Interviewer: A histidine sits midway along a helix at this site, near the exposed edge of a strand. The target is acyl-coenzyme A thioesterase 13 from Malvaceae, and the binder is a 66-residue miniprotein.

Target: MMADTSNEDDQSMAMMHLQLQRSLKWLDDVTNGIIGYELESRSLAGLQVIEARTGFLRCNFIVPLLASDINGNWHVGAIATIIDNVGGAAIYSTGHYLKVTVNFNITYYSTAKIQDEVEIEAKVKGNKGKLTSIAVEVRNKSNGGRLIASAAQWTAANDYRSPQPQSQAKL

Starting binder: MKILAATIIIRPDGEETEFALAEKNGSYKFLVEEGEEEEEIEVEANSEEEAEEAYEELIEEYKKEN

The two are predicted to dock like this:
């Protein structure tokens, strides 16, 4: 008998996915220029999420001309921008409100060309005190999964603690 | 029923499949939803850690088949 328990399970599952859907919506809005600025929308144009879990996103991306340098390589600034936004979406999927980047380190290992298909994976690694650690890997699917870049980022989680000047000094 | 993990997989055609790991009265199950189809799969696990490992295997197998 497919009773009310199945309907409650569907509603419960949908509620648990709500946080993931909010993060996906945020990233989609950035990608489409609905929120953010030209740097973000140009750098993320065509970004597709293919897997989302709490604290994890995997995205596919085809390197566009508009995000490439004069040599036809995926621009290092555009790579940094996409890493920052996909990493932020991974944090947002955990329910934390992203507040302040404490540290942002990118290592570039190789390049990608216009039209290369690449994969961006962002994972929340854990917490240390009030800080959240995120790792991002970028790989070239058109070149055997070769690592393009890796990044580590620390952010301060949004919580109720003594105000920092920047939150009150917003001018 | 307590949801322990949730996953969304999005295929190239935009179709979504939603997965969850659930616990009820010490038993674990996978919840799978695609379109209007839904499925519960009983999980042979004696701890939350074992259930989470099995859940990750389910996700990986799904990705290989799709």
């Amino acid at each position: 008998m497919m009773a009310d328990t199945s309907n409650e399970d569907d509603q419960s599952m949908a509620m648990m996915h709500l946080q993931l859907q909010r993060s996906l919506k945020w990233l989609d809005d950035v990608t489409n220029g609905i929120i953010g600025y030209e740097l973000e929308s140009r750098s993320l144009a065509g970004l597709q999420v293919i897997e989302a879990r709490t604290g994890f996103l995997r995205c596919n991306f085809i390197v566009p001309l508009l995000a490439s340098d004069i040599n036809g390589n995926w621009h290092v600034g555009a790579i940094a921008t996409i890493i920052d936004n996909v990493g932020g979406a991974a944090i947002y999927s955990t329910g934390h409100y992203l507040k302040v980047t404490v540290n942002f380190n990118i290592t570039y290992y190789s390049t990608a060309k216009i039209q290369d298909e690449v994969e961006i994976e962002a994972k929340v690694k854990g917490n240390k005190g009030k800080l959240t650690s995120i790792a991002v890997e970028v790989r070239n699917k058109s070149n055997g999964g070769r690592l393009i870049a890796s990044a580590a980022q620390w952010t301060a989680a949004n919580d109720y603690r003594s105000p920092q000047p920047q939150s009150q000094a917003k001018l | 029923m307590k949801i322990l993990a949730a996953t969304i997989i999005i295929r190239p055609d935009g179709e979504e499949t939603e997965f969850a790991l659930a616990e009820k009265n010490g038993s674990y199950k996978f919840l799978v939803e695609e379109g209007e189809e839904e499925e519960e799969i009983e999980v042979e696990a004696n701890s939350e850690e074992e259930a989470e490992e099995a859940y990750e295997e389910l996700i990986e197998e799904y990705k290989k088949e799709n």

How do they meet?

Designer: The binder's first strand pairs with the target's strand at Ile50 and Ala52, and rests against the helix carrying that histidine, His17. The structures and every verdict on binding come from computation, with no experimental measurement behind them. Each trial is compared with the baseline, the best design so far.

Interviewer: The first trial is E38K. The binder's Glu38, in its fourth strand, lies near the target's Asp10, another negative charge. What does reversing it do?

Designer: The prediction comes out about level. Lys38 finds no lasting partner, so that repulsion probably costs little. We keep Glu38.

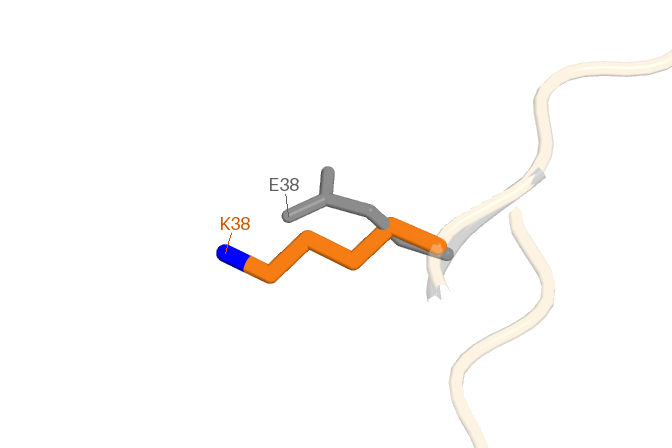
E38K, with the old binder laid onto the new pose, the old side chain gray and the new one orange; target residues would be blue, but none is close enough to be drawn. Throughout, dashed lines are the polar contacts of just the one model drawn; a bond that most other predictions lack is treated as absent in the text.

Interviewer: What about T7E with L31E? The binder's Thr7 rests on the target's Arg53, and its Leu31, in the third strand, on Met13.

Designer: The pair comes out behind in the prediction, with no reliable placement of the binder. Glutamate may be a poor neighbor for greasy Met13 or a poor fit at position 7, but the effects can't be separated.

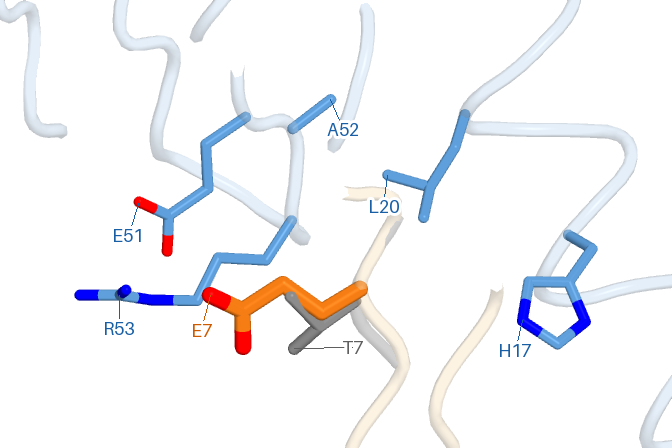
T7E with target His17, Leu20, Glu51, Ala52 and Arg53.

Interviewer: And E16I? The binder's Glu16, in the second strand, hydrogen bonds to the target's Gln21.

Designer: It falls behind in the prediction. Isoleucine can't make that bond and has no steady contact, while the binder's Ala6 and Phe19 both lose touch with His17. The polar link may help seat the sheet against the helix.

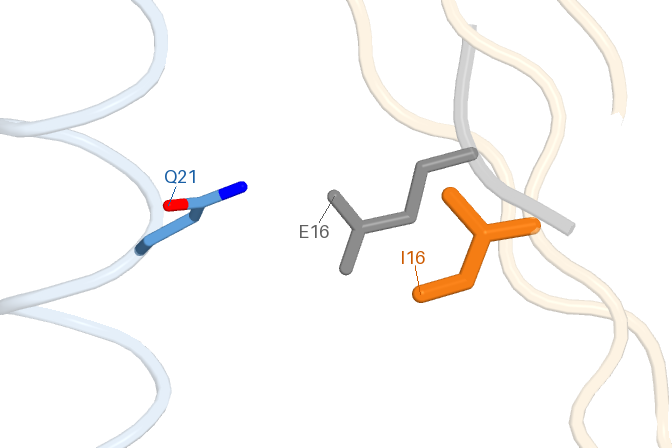
E16I with target Gln21.

Interviewer: I9V shortens the binder's Ile9, which lies against the target's Glu51.

Designer: The predicted result hardly moves. Val9 only grazes Ile50. Meanwhile the binder's Thr7 reaches Glu51, and its Glu60 forms a salt bridge with Arg58 but approaches the like-charged Glu51. These shifts may cancel, and Ile9 stays.

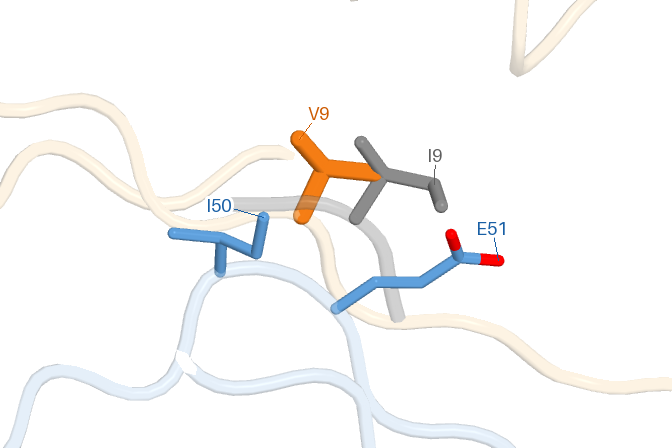
I9V with target Ile50 and Glu51.

Interviewer: The binder's Ile8 touches the target's His17, Leu20 and Gln21, and its backbone bonds to Ala52. How does I8M fare?

Designer: Far behind in the prediction. The binder no longer docks convincingly. Methionine is hydrophobic too, but it is flexible and lacks isoleucine's branch next to the backbone, which favors a strand.

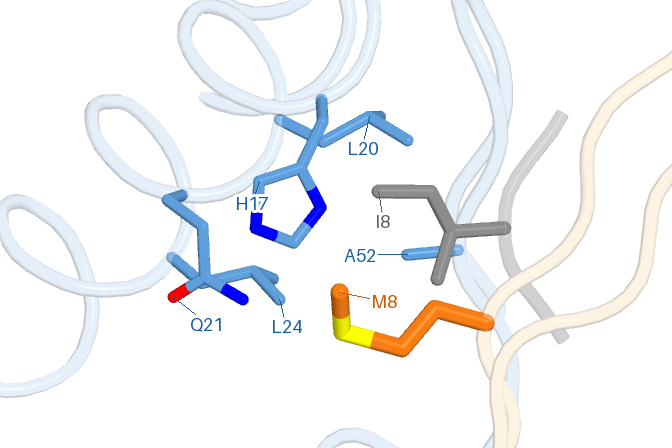
I8M with target His17, Leu20, Gln21, Leu24 and Ala52.

Interviewer: And I8Y, putting a ring where Ile8 meets those same residues?

Designer: That also comes out far behind in the prediction, again without a dependable pose. The space between the target's helix and strand may be too tight for tyrosine.

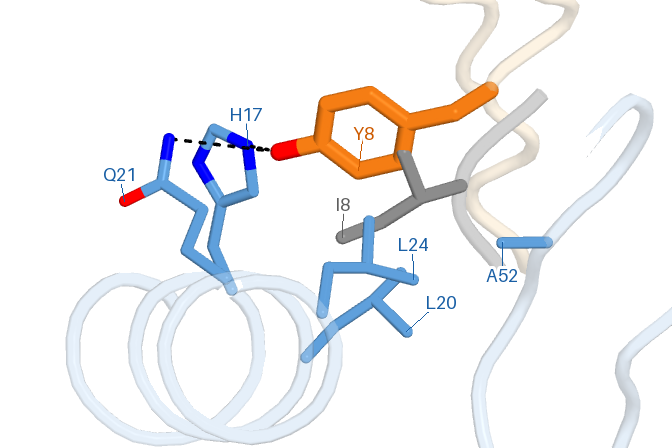
I8Y with target His17, Leu20, Gln21, Leu24 and Ala52.

Interviewer: A6G removes the methyl group that the binder's Ala6 sets against His17.

Designer: The two are about even in the prediction. Gly6 merely brushes the target's helix and the stretch from Ala52 to Thr54, which suggests the methyl contributes little. The baseline keeps alanine.

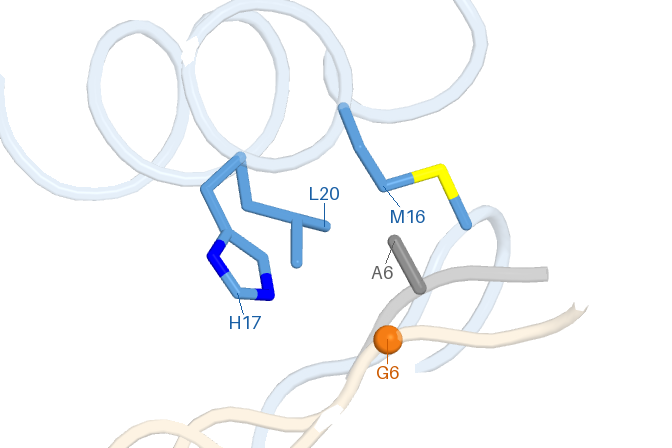
A6G with target Met16, His17 and Leu20.

Interviewer: What of I10N? The binder's Ile10 lies on the target's Val49 and Ile50, with a backbone hydrogen bond to Ile50.

Designer: The prediction puts it far behind, and the binder's position becomes uncertain. Asparagine brings a polar amide to a hydrophobic patch and is a poorer strand former, so both packing and pairing probably suffer.

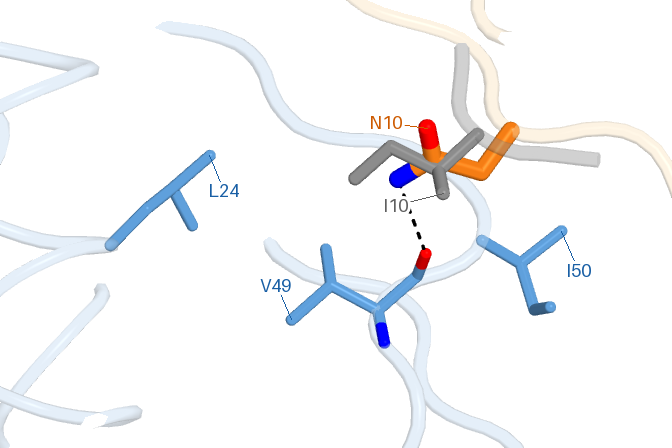
I10N with target Leu24, Val49 and Ile50.

Interviewer: I9L replaces the binder's Ile9, the one against Glu51, with its isomer.

Designer: Leucine comes out ahead in the prediction, and I9L enters the baseline. It still leans on Glu51, so the contacts don't explain the gain.

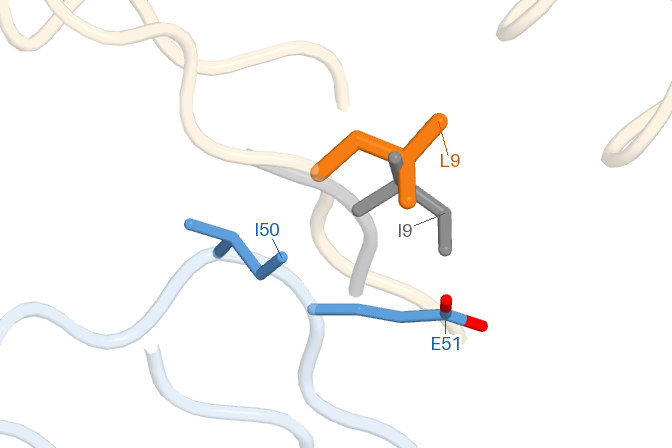
I9L with target Ile50 and Glu51.

Interviewer: Next is E18V. The binder's Glu18, in the second strand, sits against His17.

Designer: This one lands behind in the prediction. Val18 still touches His17, but the binder's Ala6 loses its contact there and Phe19 its backbone hydrogen bond. A short, branched side chain may shift how the sheet meets the histidine.

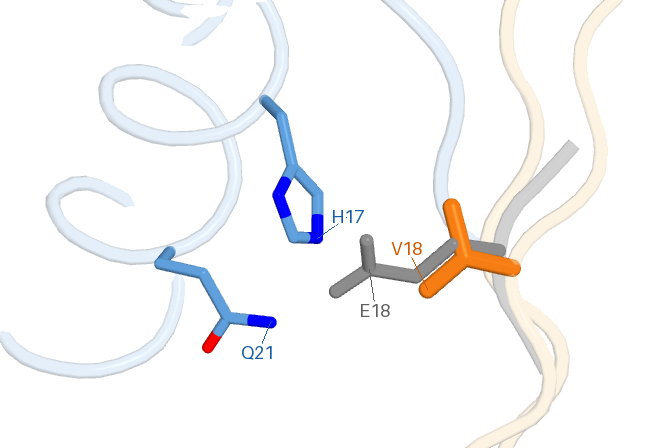
E18V with target His17 and Gln21.

Interviewer: And E18Y, at that same contact between Glu18 and His17?

Designer: In the prediction it is roughly a tie. Tyr18 lies on His17 and hydrogen bonds to Gln21, but the binder's Ile8 and Glu16 lose their contacts with Gln21. It looks like an even trade, and Glu18 remains.

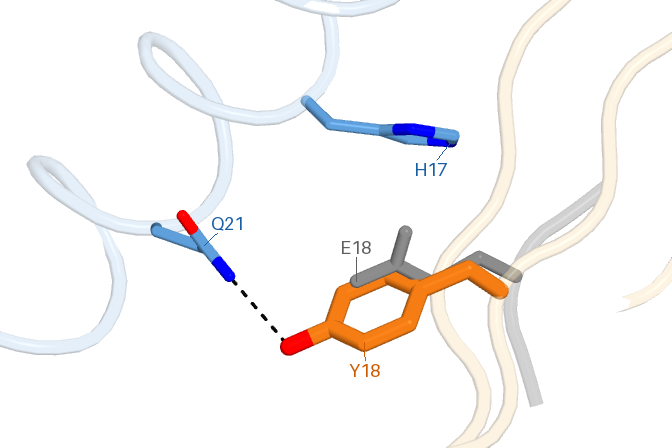
E18Y with target His17 and Gln21.

Interviewer: Now I3V with A6Y. In this baseline the binder's Ile3 touches the target's Ser12, Met13 and Met16, and Ala6 touches Met16 and His17.

Designer: Together they come out behind in the prediction. Tyr6 spreads over Met13, Met16, His17 and Leu20 and hydrogen bonds to His17, while Val3 keeps only Met13. The binder's Ile8 loses His17 and Gln21, and Glu18 loses His17. The ring may crowd its neighbors, though either mutation could be responsible.

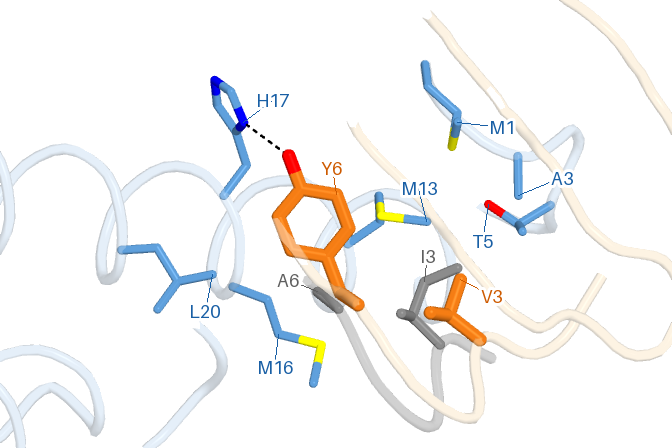
A6Y and I3V with target residues including Met13, Met16, His17 and Leu20.

Interviewer: T7Q lengthens the binder's Thr7, which rests on Arg53.

Designer: It comes out far behind in the prediction. Yet Gln7 keeps Arg53 and hydrogen bonds to Glu51, and the binder's Glu18 gains a bond to His17. The contacts don't account for the drop. Losing threonine's strand-favoring branch might.

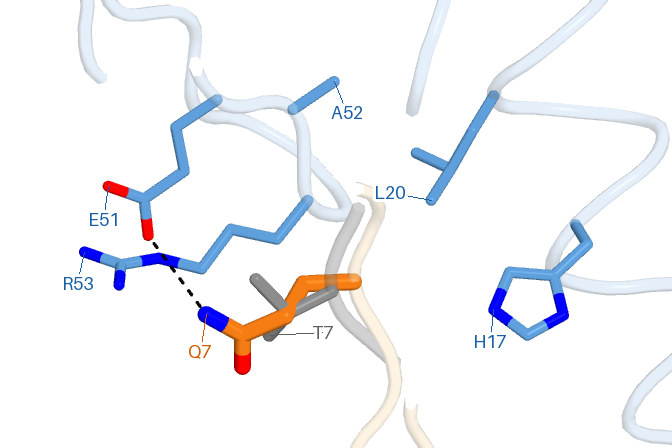
T7Q with target His17, Leu20, Glu51, Ala52 and Arg53.

Interviewer: How about I10V with K63N? The binder's Ile10 covers Val49 and Ile50. Its Lys63, on its helix, forms a salt bridge with the target's Glu51 and sits near the positive Arg58.

Designer: The combination is behind in the prediction. Val10 keeps the same partners and the backbone bond, while Asn63 only skims the target. The lost salt bridge, the smaller hydrophobic side chain or both could be the cause.

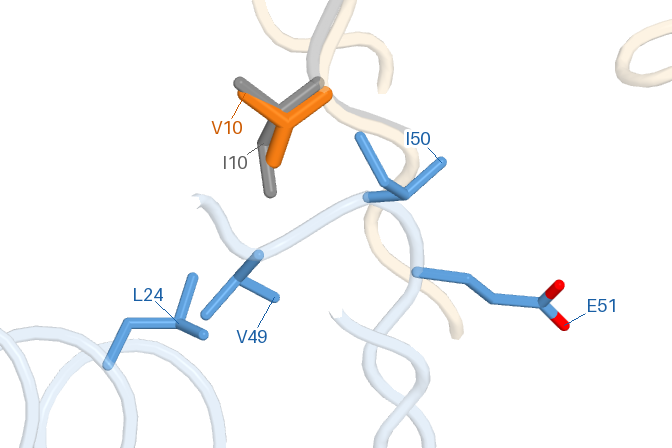
I10V with target Leu24, Val49, Ile50 and Glu51.

Interviewer: I8L tries the isomer where the binder's Ile8 meets His17, Leu20 and Gln21.

Designer: Leucine ends up far behind in the prediction. The backbone bond to Ala52 survives, but the side chain's packing against the helix is gone. Taken with methionine and tyrosine, this suggests the site needs isoleucine's particular shape.

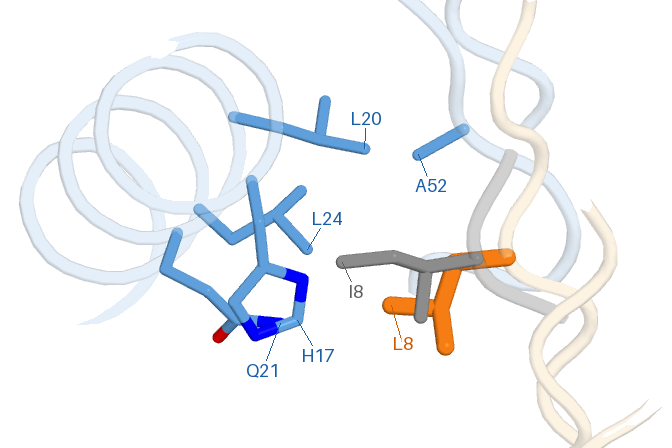
I8L with target His17, Leu20, Gln21, Leu24 and Ala52.

Interviewer: Then I3A with A6M. The binder's Ile3 is still on Ser12, Met13 and Met16, and Ala6 on Met16 and His17.

Designer: The pair comes out ahead in the prediction, and both join the baseline. Met6 reaches Met13, Met16, His17 and Leu20. Ala3 stays against both target methionines, and its backbone hydrogen bonds to Ser12. The binder's Glu18 trades packing on His17 for a hydrogen bond, while Ile8 loses His17 and Gln21.

The design with Tyr6 has those same Ile8 losses, so they alone can't decide the outcome. Flexible methionine may fit the helix better than a ring, or alanine may let the strand settle closer. Neither mutation can take the credit alone.

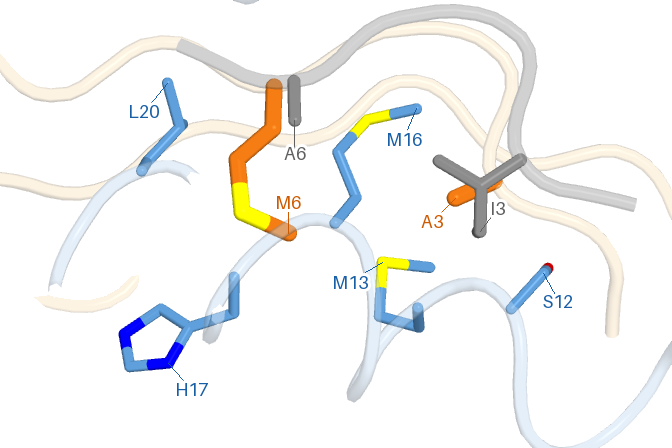
A6M and I3A with target Ser12, Met13, Met16, His17 and Leu20.

Interviewer: T7V swaps a hydroxyl for a methyl on the binder's Thr7, beside Arg53.

Designer: The prediction places it ahead, so Val7 is carried forward. It touches both Glu51 and Arg53, presumably along their carbon stems. The binder's Ile8 now reaches Gln21 and Leu24, and Glu18 packs against His17 again. Valine keeps the branch that glutamine and glutamate lack, and its extra hydrophobicity may help seat the strand.

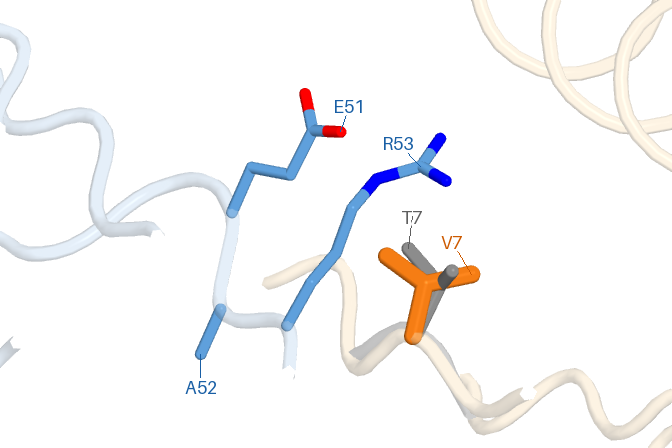
T7V with target Glu51, Ala52 and Arg53.

Interviewer: What does A3R do? The binder's Ala3 nestles against Ser12, Met13 and Met16, with its backbone bonded to Ser12.

Designer: Arginine comes out behind in the prediction. It touches Met13 and hydrogen bonds to that residue's backbone, but gives up Ser12 and Met16. A long, charged side chain probably can't sit as close, so Ala3 stays.

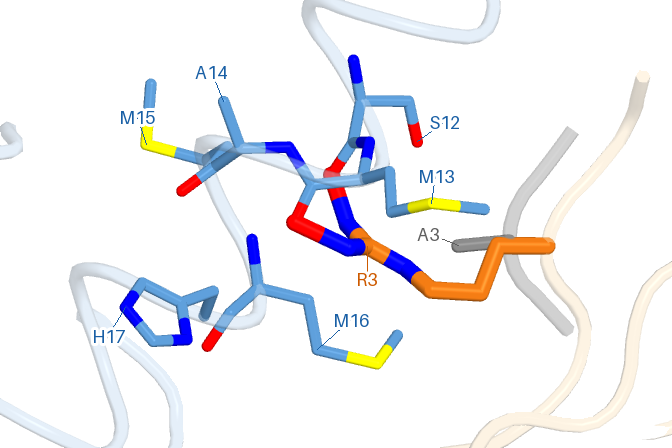
A3R with the target's helix from Ser12 to His17.

Interviewer: And E18M? The binder's Glu18 now both packs against His17 and hydrogen bonds to it.

Designer: There is little difference in the prediction. Met18 scarcely reaches His17, so that hydrogen bond seems dispensable. The baseline is unchanged.

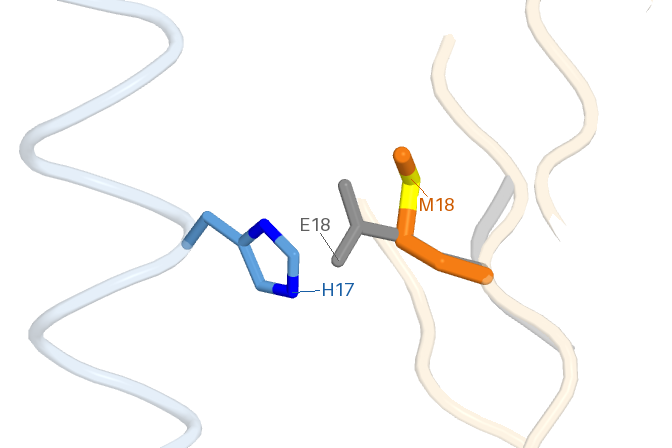
E18M with target His17.

Interviewer: Which design is best overall?

Designer: The one carrying I3A, A6M, T7V and I9L, all in the first strand. It comes out far ahead of the start in the prediction, with a confidently modelled interface.

Final binder: MKALAMVILIRPDGEETEFALAEKNGSYKFLVEEGEEEEEIEVEANSEEEAEEAYEELIEEYKKEN

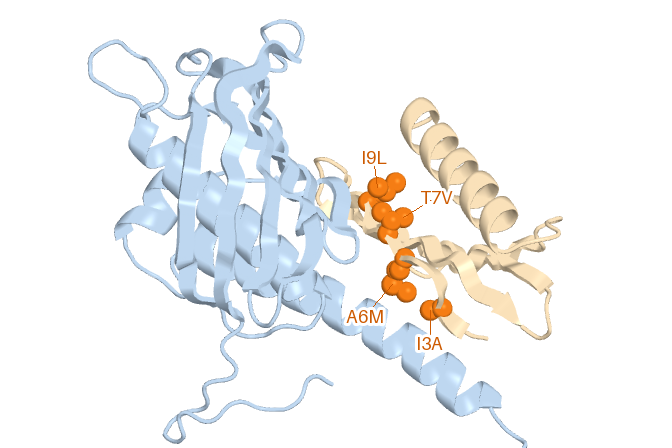
The whole final complex, with the target pale blue, the binder pale orange and the side chains that differ from the start shown as orange spheres.

Interviewer: So what does this target want from a binder?

Designer: The predictions favor a strand that pairs with the target's Ile50 and Ala52 and is hydrophobic on both faces. On one face, the binder's Ile8 fits against Leu20, Gln21 and Leu24, and Ile10 covers Leu24, Val49 and Ile50. Further along the target's helix, they favor small Ala3 together with flexible Met6, around Met13 and Met16. On the other face, Val7 and Leu9 lie along Arg53 and Glu51.

Around that core, they favor keeping the binder's Glu16 for its bond to Gln21. Position 18 accepts the longer glutamate, tyrosine and methionine, but valine fares worse. Leu31 on Met13 and the salt bridge from Lys63 to Glu51 are reasonable to keep, though neither is changed on its own.

They disfavor methionine, leucine or tyrosine at position 8, asparagine at 10, glutamine at 7 and arginine at 3. Side-chain shape along the paired strand appears to matter more to predicted binding than an extra hydrogen bond.